User: The target is a Kelch repeat protein from Trichostrongylus colubriformis.

Target sequence: MRFDDSNTSFHMKMDSILPYDVEGQCCALHNGYIYIIGGYDGISVTDTIVRYSISDKSSEVLPTRLSTARENHVCEVIFDRYVVVMAGWDGRQALDSVEIFKIIEESPYLIPTGIELSLCQSRNRPASVSIDL

Starting nanobody, numbered sequentially: QVQLVESGGGLVQAGGSLRLSCAASGFTLRIDNMGWYRQAPGKEREFVAAIRWSDGSTYYADSVKGRFTISRDNAKNTVYLQMNSLKPEDTAVYYCAVTVRRGGDSGHHLRYWGQGTQVTVSS

The predicted pose of the binder on its target:
Amino acid sequence: MRFDDSNTSFHMKMDSILPYDVEGQCCALHNGYIYIIGGYDGISVTDTIVRYSISDKSSEVLPTRLSTARENHVCEVIFDRYVVVMAGWDGRQALDSVEIFKIIEESPYLIPTGIELSLCQSRNRPASVSIDL
Amino acid sequence: QVQLVESGGGLVQAGGSLRLSCAASGFTLRIDNMGWYRQAPGKEREFVAAIRWSDGSTYYADSVKGRFTISRDNAKNTVYLQMNSLKPEDTAVYYCAVTVRRGGDSGHHLRYWGQGTQVTVSS
């Protein structure tokens, strides 16, 4: 599978990966797992996180959730250890919030770091954003 | 601009039935789904049932499957919740919700809430 490091995420047939239909999610790849984060599940903008094992071709809805449900957000893995989830739309407004999770080897697999960050501006569908630290 | 009018709540004995209705009105709507949520005192609002407008697919919380039935009247932008075999734990304020899609195919989803209708199930 070829990865593109531009604003274009790699594409897979998503209906065979998830236990539910979703759009507007973000995906983060780490160590053979895809974390499928938030989106719109056909009923609600969701805070759900799914961990998909590429090797096992199986998925698990994580006990960890976003603190804010979001769609059209972006996510990145940084330092090979953290998933950063930024911006999007919560069903009512564009978001400026950033959520950071530490990746661990055992359930719940993602642990909220508690780090409070905000973007300079709220963004629905960001391609790139600036973060003040 | 969007208005939701709920009706049909009230007091009922355990094992009884109620039928809720909710009509959406206002500016032209591109409805994606309509449904019902409920909130008991001191608890978070929880999903009860929804119907997707594109194909009429229905979705239920596990706690109400087999007892509650959601239906719609597309021409009236109205959703109904038939609640049978009611239990005291069904006591809550029931909120109608409509989710609309804005901005075409690249858009996002906006949710509107009704004011709520009280359902009280006594033992």

Expert: All structures and binding effects here are predicted, not measured, and may be mistaken.

User: In the binder's CDR3, Leu110 rests against target Trp89 and Arg92. What does threonine in its place do to affinity?

Expert: It raises predicted affinity, giving the best design so far. Thr110 only grazes target Trp89 and Gly91, so the contacts don't explain the gain.

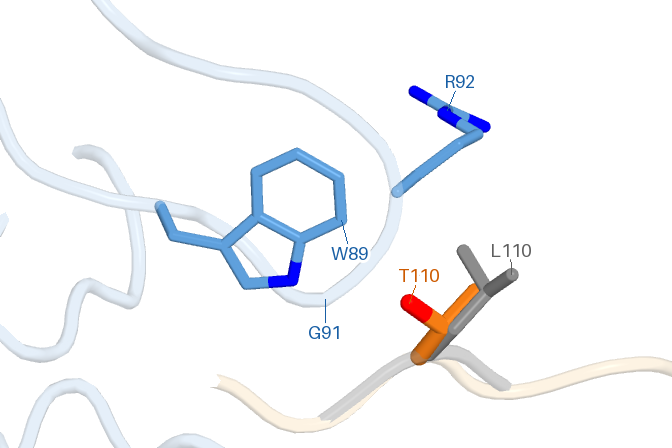
Threonine (orange) in place of Leu110 (gray), with target Trp89, Gly91 and Arg92 (blue). Throughout, dashed lines are the polar contacts of just the one model drawn; the text goes by what most predictions agree on, which may be fewer bonds.

User: Next come serine in place of CDR1's Asp32, lysine in place of CDR3's Thr99 and arginine in place of Thr110. Asp32 hydrogen-bonds to target Tyr40, which Thr99 also touches. Does this variant gain or lose affinity?

Expert: It loses predicted affinity heavily and is dropped. No reliable pose emerges, and no single mutation can be blamed.

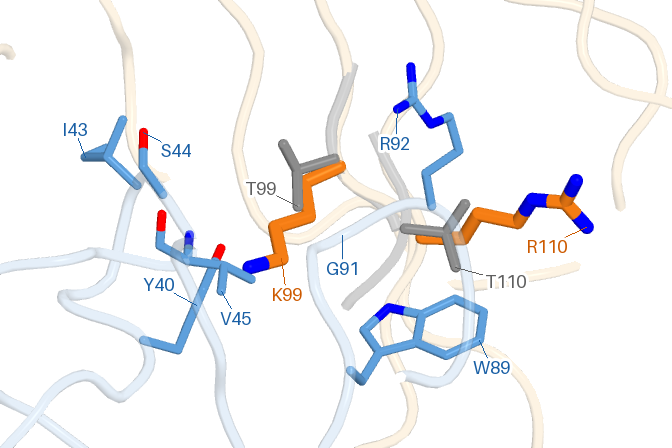
Lysine at 99 and arginine at 110, overlaid on the earlier pose near target Tyr40 and Trp89.

User: Are glutamate in place of Asp32, proline in place of Thr110 and lysine in place of Arg111 neutral together? Arg111 hydrogen-bonds to target Ile43, Ser44 and Gly91.

Expert: No, they're predicted to be very detrimental and are discarded. The pose is uncertain; lost hydrogen bonds or a distorted CDR3 could be responsible.

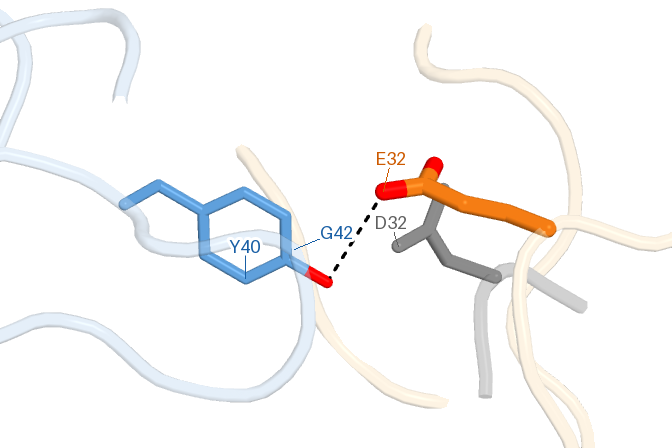
Glutamate in place of Asp32, with target Tyr40 and Gly42.

User: Tell me what proline in place of Asp105 and tyrosine in place of His108 do to affinity. In CDR3, Asp105 has no lasting contact, while His108 leans on target Trp89.

Expert: They leave predicted affinity about unchanged and aren't kept. Pro105 makes no steady contact, and Tyr108 meets the same tryptophan, one ring apparently substituting for another.

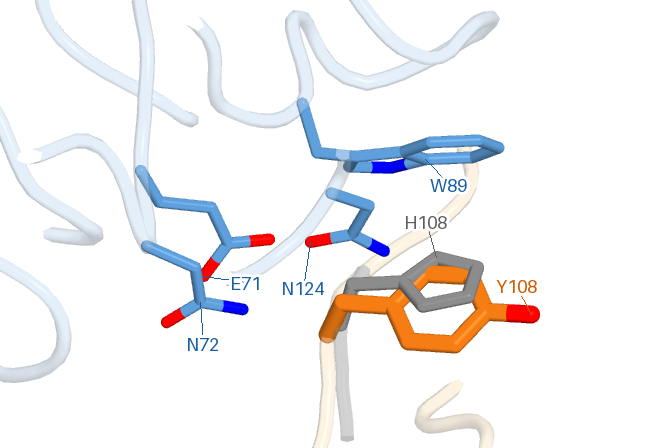
Tyrosine in place of His108, with target Trp89 and Asn124.

User: CDR3's His109 touches target Tyr40 and hydrogen-bonds to target Glu71 and Trp89. With asparagine in its place and tryptophan in place of Asp32, is affinity gained or lost?

Expert: Much is predicted to be lost, so neither stays. There is no dependable pose, perhaps because both mutations disturb contacts around target Tyr40.

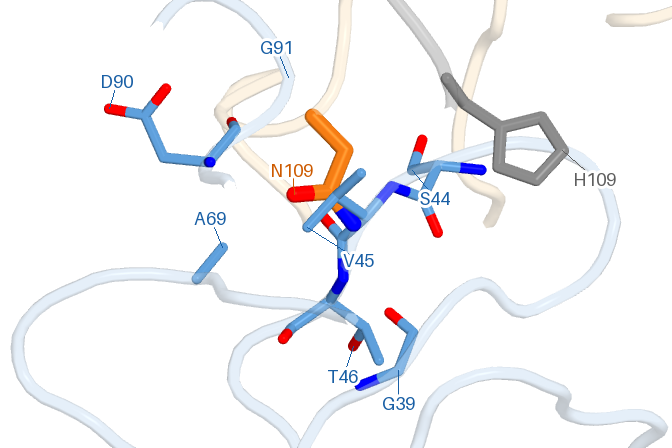
Asparagine in place of His109, overlaid on the earlier pose near target Ser44, Val45 and Gly91.

User: CDR2's Ala50 sits against target Ile43. Is leucine in its place, with lysine in place of Thr99, neutral?

Expert: No, the pair is computed to be highly detrimental and is rejected. The pose is unresolved, but either longer side chain might crowd the interface.

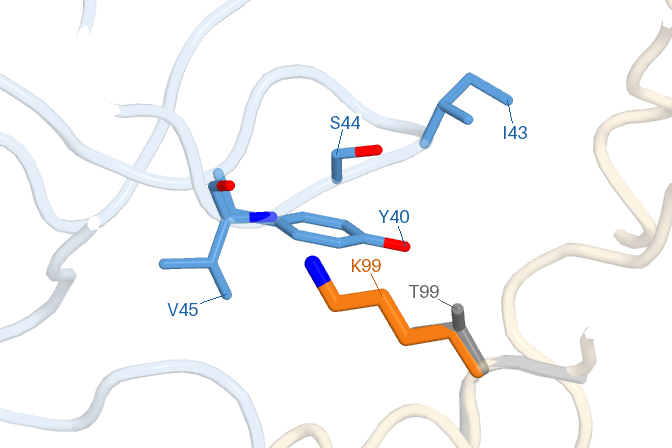
Lysine in place of Thr99, overlaid on the earlier pose near target Tyr40 and Ile43.

User: What do glycine in place of Asn33 and leucine in place of Thr110 do to affinity? CDR1's Asn33 hydrogen-bonds to target Tyr40 and the backbone of target Gly42 and Ile43.

Expert: They lower predicted affinity sharply and are dropped. Leu110 contacts target Trp89, while Gly33 merely brushes target Tyr40. Binder Asp32 and Gly107 also lose hydrogen bonds, and new contacts elsewhere don't compensate. Losing Asn33's network probably adds to the cost of restoring leucine.

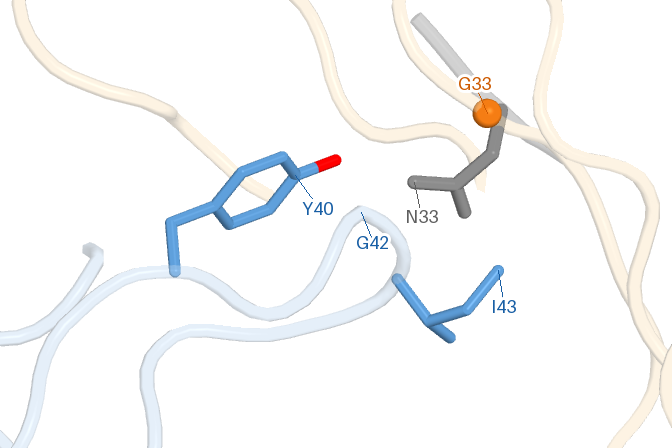
Glycine in place of Asn33, with target Tyr40, Gly42 and Ile43.

User: CDR2's Tyr59 lies against target Ile43. Does phenylalanine in its place gain or lose affinity?

Expert: Neither; predicted affinity is about the same, and tyrosine stays. Phenylalanine keeps the contact, suggesting the hydroxyl matters little.

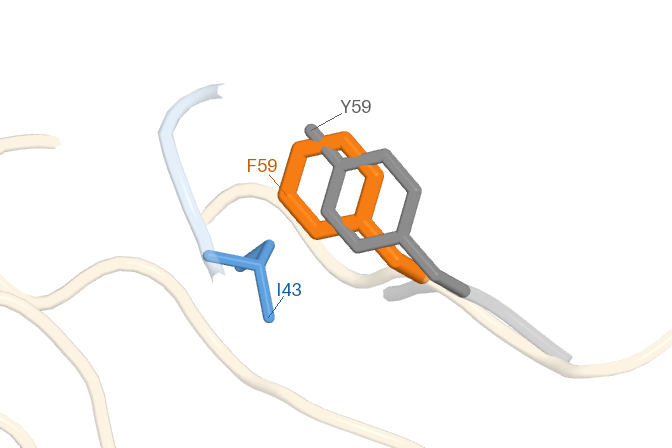
Phenylalanine in place of Tyr59, with target Ile43.

User: Is a trial with valine in place of Thr99, arginine in place of Ser106 and tyrosine in place of His108 neutral? Thr99 touches target Tyr40, His108 touches target Trp89, and Ser106 currently has no steady partner.

Expert: No, it's predicted to be beneficial and becomes the best design so far. Val99 and Tyr108 keep those contacts, and Arg106 just reaches target Arg125. Nonpolar valine may suit the target's tyrosine ring, but its effect isn't isolated.

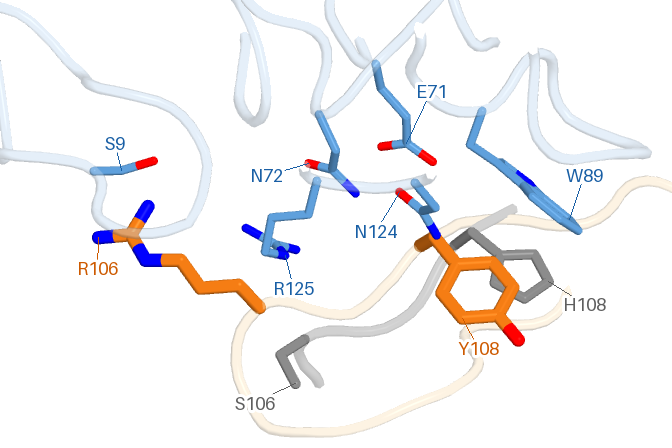
Tyrosine at 108 and arginine at 106, with target Asn72, Trp89 and Arg125.

User: What do leucine in place of Tyr59 and isoleucine in place of His109 do to affinity? Tyr59 contacts target Ile43; His109 now contacts target Glu23, Tyr40, Glu71 and Trp89.

Expert: They lower computed affinity greatly and aren't kept. No trustworthy pose appears, and losing either ring might be the cause.

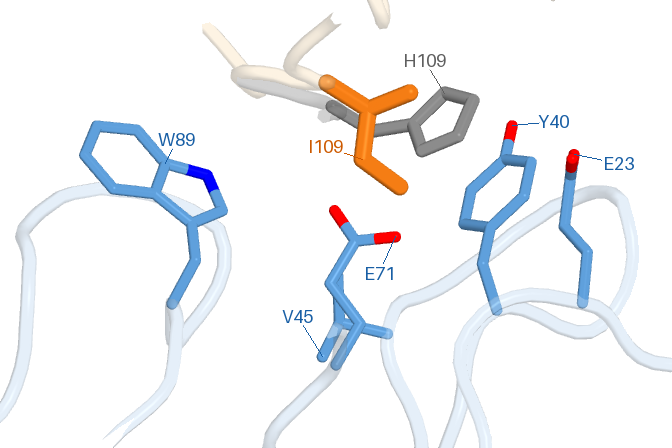
Isoleucine in place of His109, overlaid on the earlier pose near target Tyr40 and Glu71.

User: Does glutamate in place of Asp32, the partner of target Tyr40, gain or lose affinity by itself?

Expert: It loses predicted affinity, so aspartate stays. Glu32 gives up that hydrogen bond and packing and approaches target Glu23. The extra carbon probably brings the two negative charges too close.

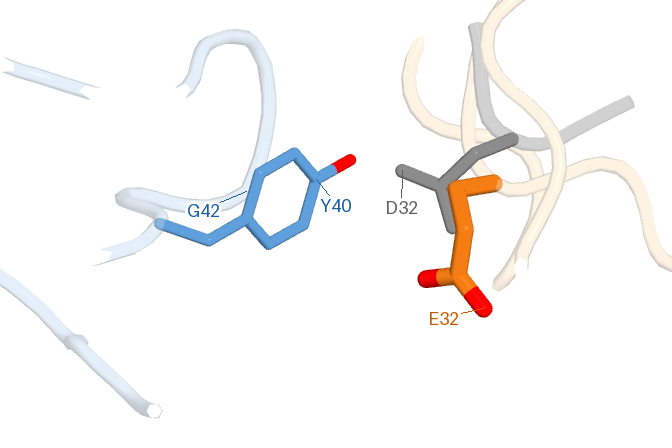
Glutamate in place of Asp32, with target Tyr40 and Gly42.

User: Is valine in place of His109, which hydrogen-bonds to target Glu71, neutral alone?

Expert: No, it's predicted to be severely detrimental and is discarded. Although the pose is uncertain, valine presumably can't replace histidine's flat ring and side-chain hydrogen bonding.

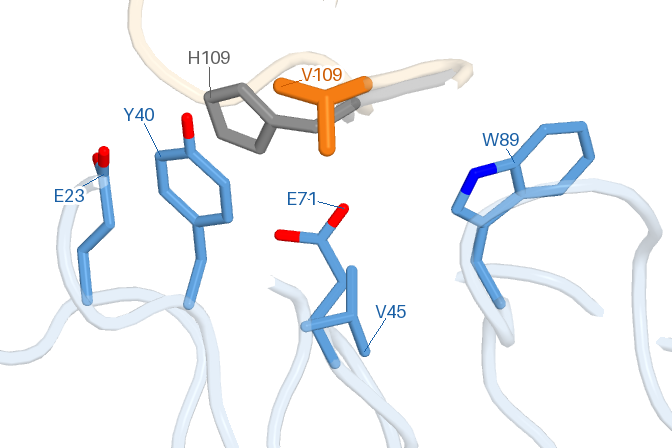
Valine in place of His109, overlaid on the earlier pose near target Tyr40 and Glu71.

User: What do lysine in place of Arg52, histidine in place of Tyr108 and glutamate in place of Thr110 do to affinity? CDR2's Arg52 skims target Asp41 and Gly42; the others now rest on target Trp89.

Expert: They leave modelled affinity roughly unchanged and aren't adopted. Lys52 hydrogen-bonds to target Gly42 and touches target Ile43, and both tryptophan contacts persist. His108 adds a hydrogen bond to target Asn124, while binder Arg111 loses one to target Ser44. Gains and losses may cancel.

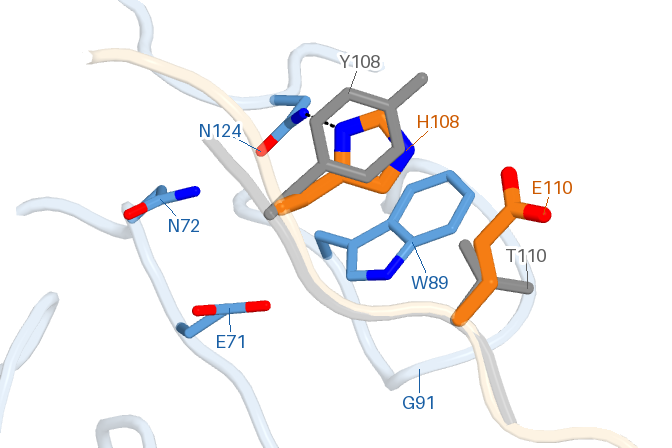
Histidine at 108 and glutamate at 110, with target Trp89, Gly91 and Asn124.

User: CDR3's Arg101 forms a salt bridge with target Glu23. Does asparagine in its place gain or lose affinity?

Expert: It loses a great deal of predicted affinity, so arginine stays. No clear pose forms, probably because short, uncharged asparagine can't make that bridge.

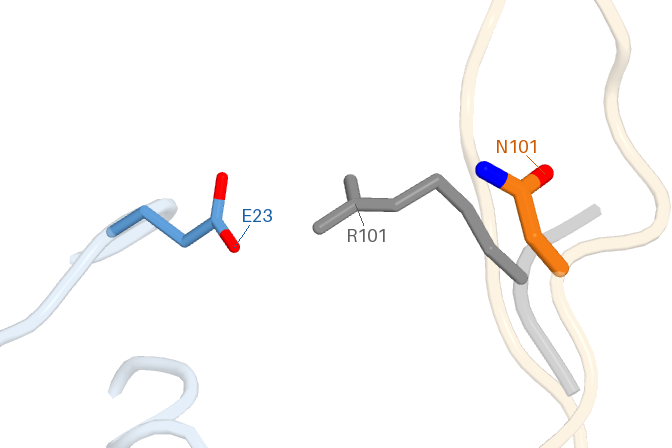
Asparagine in place of Arg101, overlaid on the earlier pose near target Glu23.

User: Is leucine in place of Tyr108, which lies against target Trp89, neutral?

Expert: No, it's predicted to be detrimental and is dropped. Leucine still touches the tryptophan, and binder His109 gains packing against target Glu71. A flat ring, whether tyrosine or histidine, likely fits the tryptophan better.

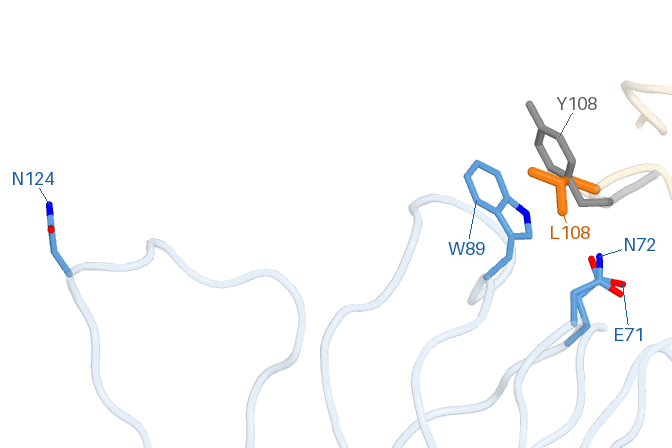
Leucine in place of Tyr108, with target Glu71 and Trp89.

User: What do aspartate in place of Ser54 and serine in place of Gly107 do to affinity? CDR2's Ser54 has no stable contact; in CDR3, Gly107's backbone hydrogen-bonds to target Asn72 and Arg125.

Expert: They raise predicted affinity, making this the best design so far. Asp54 has no steady partner, and Ser107 keeps only the bond to target Asn72. However, binder Arg52 now engages target Gly42 and Ile43, and binder Arg106 settles against target Asn72. The benefit may be indirect and can't be assigned to either mutation.

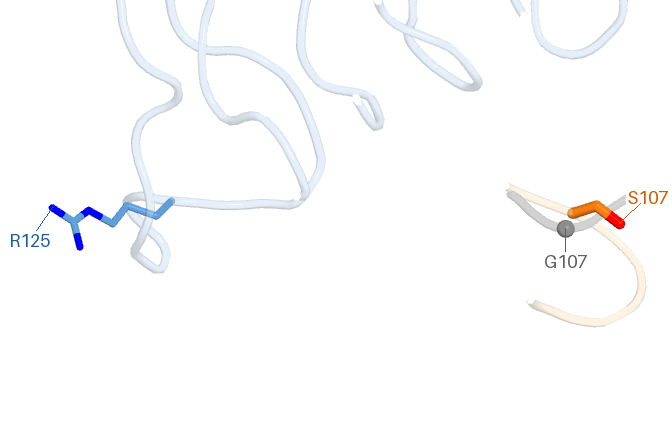
Serine in place of Gly107, with target Arg125.

User: With valine in place of Asp32 and serine in place of Arg106, is affinity gained or lost? The old residues hydrogen-bond to target Tyr40 and Asn72, respectively.

Expert: A large loss is predicted, and neither is kept. The pose is unreliable; losing hydrogen bonds at either site could explain it.

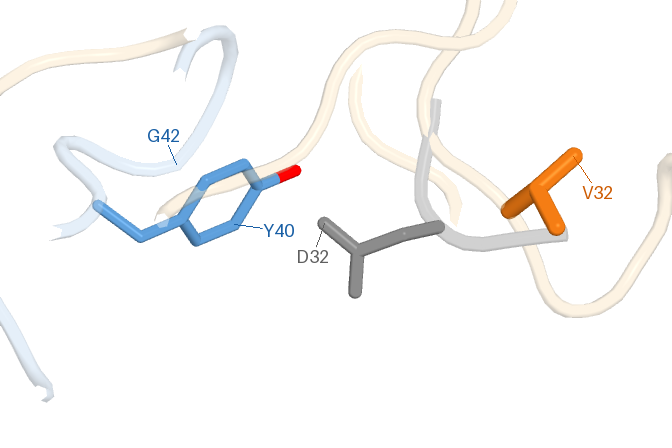
Valine in place of Asp32, overlaid on the earlier pose near target Tyr40 and Gly42.

User: Are tyrosines in place of Asp32 and Asn33, with asparagine in place of Arg106, neutral? The first two hold the target's Tyr40 loop, and Arg106 holds target Asn72.

Expert: No, they're predicted to be strongly detrimental and are rejected. No convincing pose remains. Two bulky rings may crowd that loop, though the effects can't be separated.

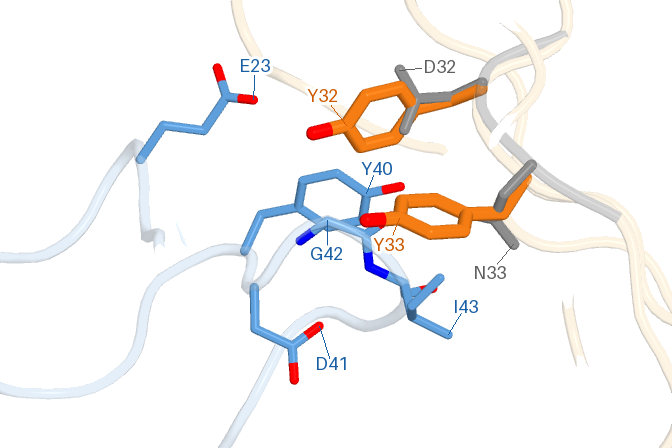
Tyrosines in place of Asp32 and Asn33, overlaid on the earlier pose near target Tyr40, Gly42 and Ile43.

User: Which design is best overall, and what does this target want?

Expert: The best carries Asp54, Val99, Arg106, Ser107, Tyr108 and Thr110, and is predicted to bind far better than the starting nanobody.

Its sequence: QVQLVESGGGLVQAGGSLRLSCAASGFTLRIDNMGWYRQAPGKEREFVAAIRWDDGSTYYADSVKGRFTISRDNAKNTVYLQMNSLKPEDTAVYYCAVVVRRGGDRSYHTRYWGQGTQVTVSS

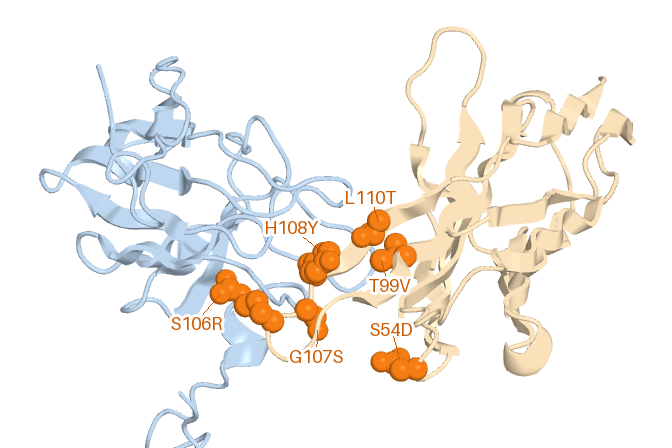
The final complex, with the target pale blue, the binder pale orange and mutated side chains as orange spheres.

The predictions favor short polar side chains, binder Asp32 and Asn33, against the target's Tyr40 loop. They also favor a positive charge at binder 101 for target Glu23, histidine at 109 for target Tyr40 and Glu71, and an aromatic ring at 108 for target Trp89.

Around this core, binder Ala50, Arg52 and tyrosine or phenylalanine at 59 meet target Ile43, while binder Arg106 and Arg111 supply hydrogen bonds. Threonine is preferred to leucine at 110.

The predictions argue against lengthening binder Asp32, removing Arg101's charge, or putting aliphatic side chains at 108 or 109. Replacing Asn33 or placing lysine at 99 also looks unfavorable, though both appear only alongside other mutations.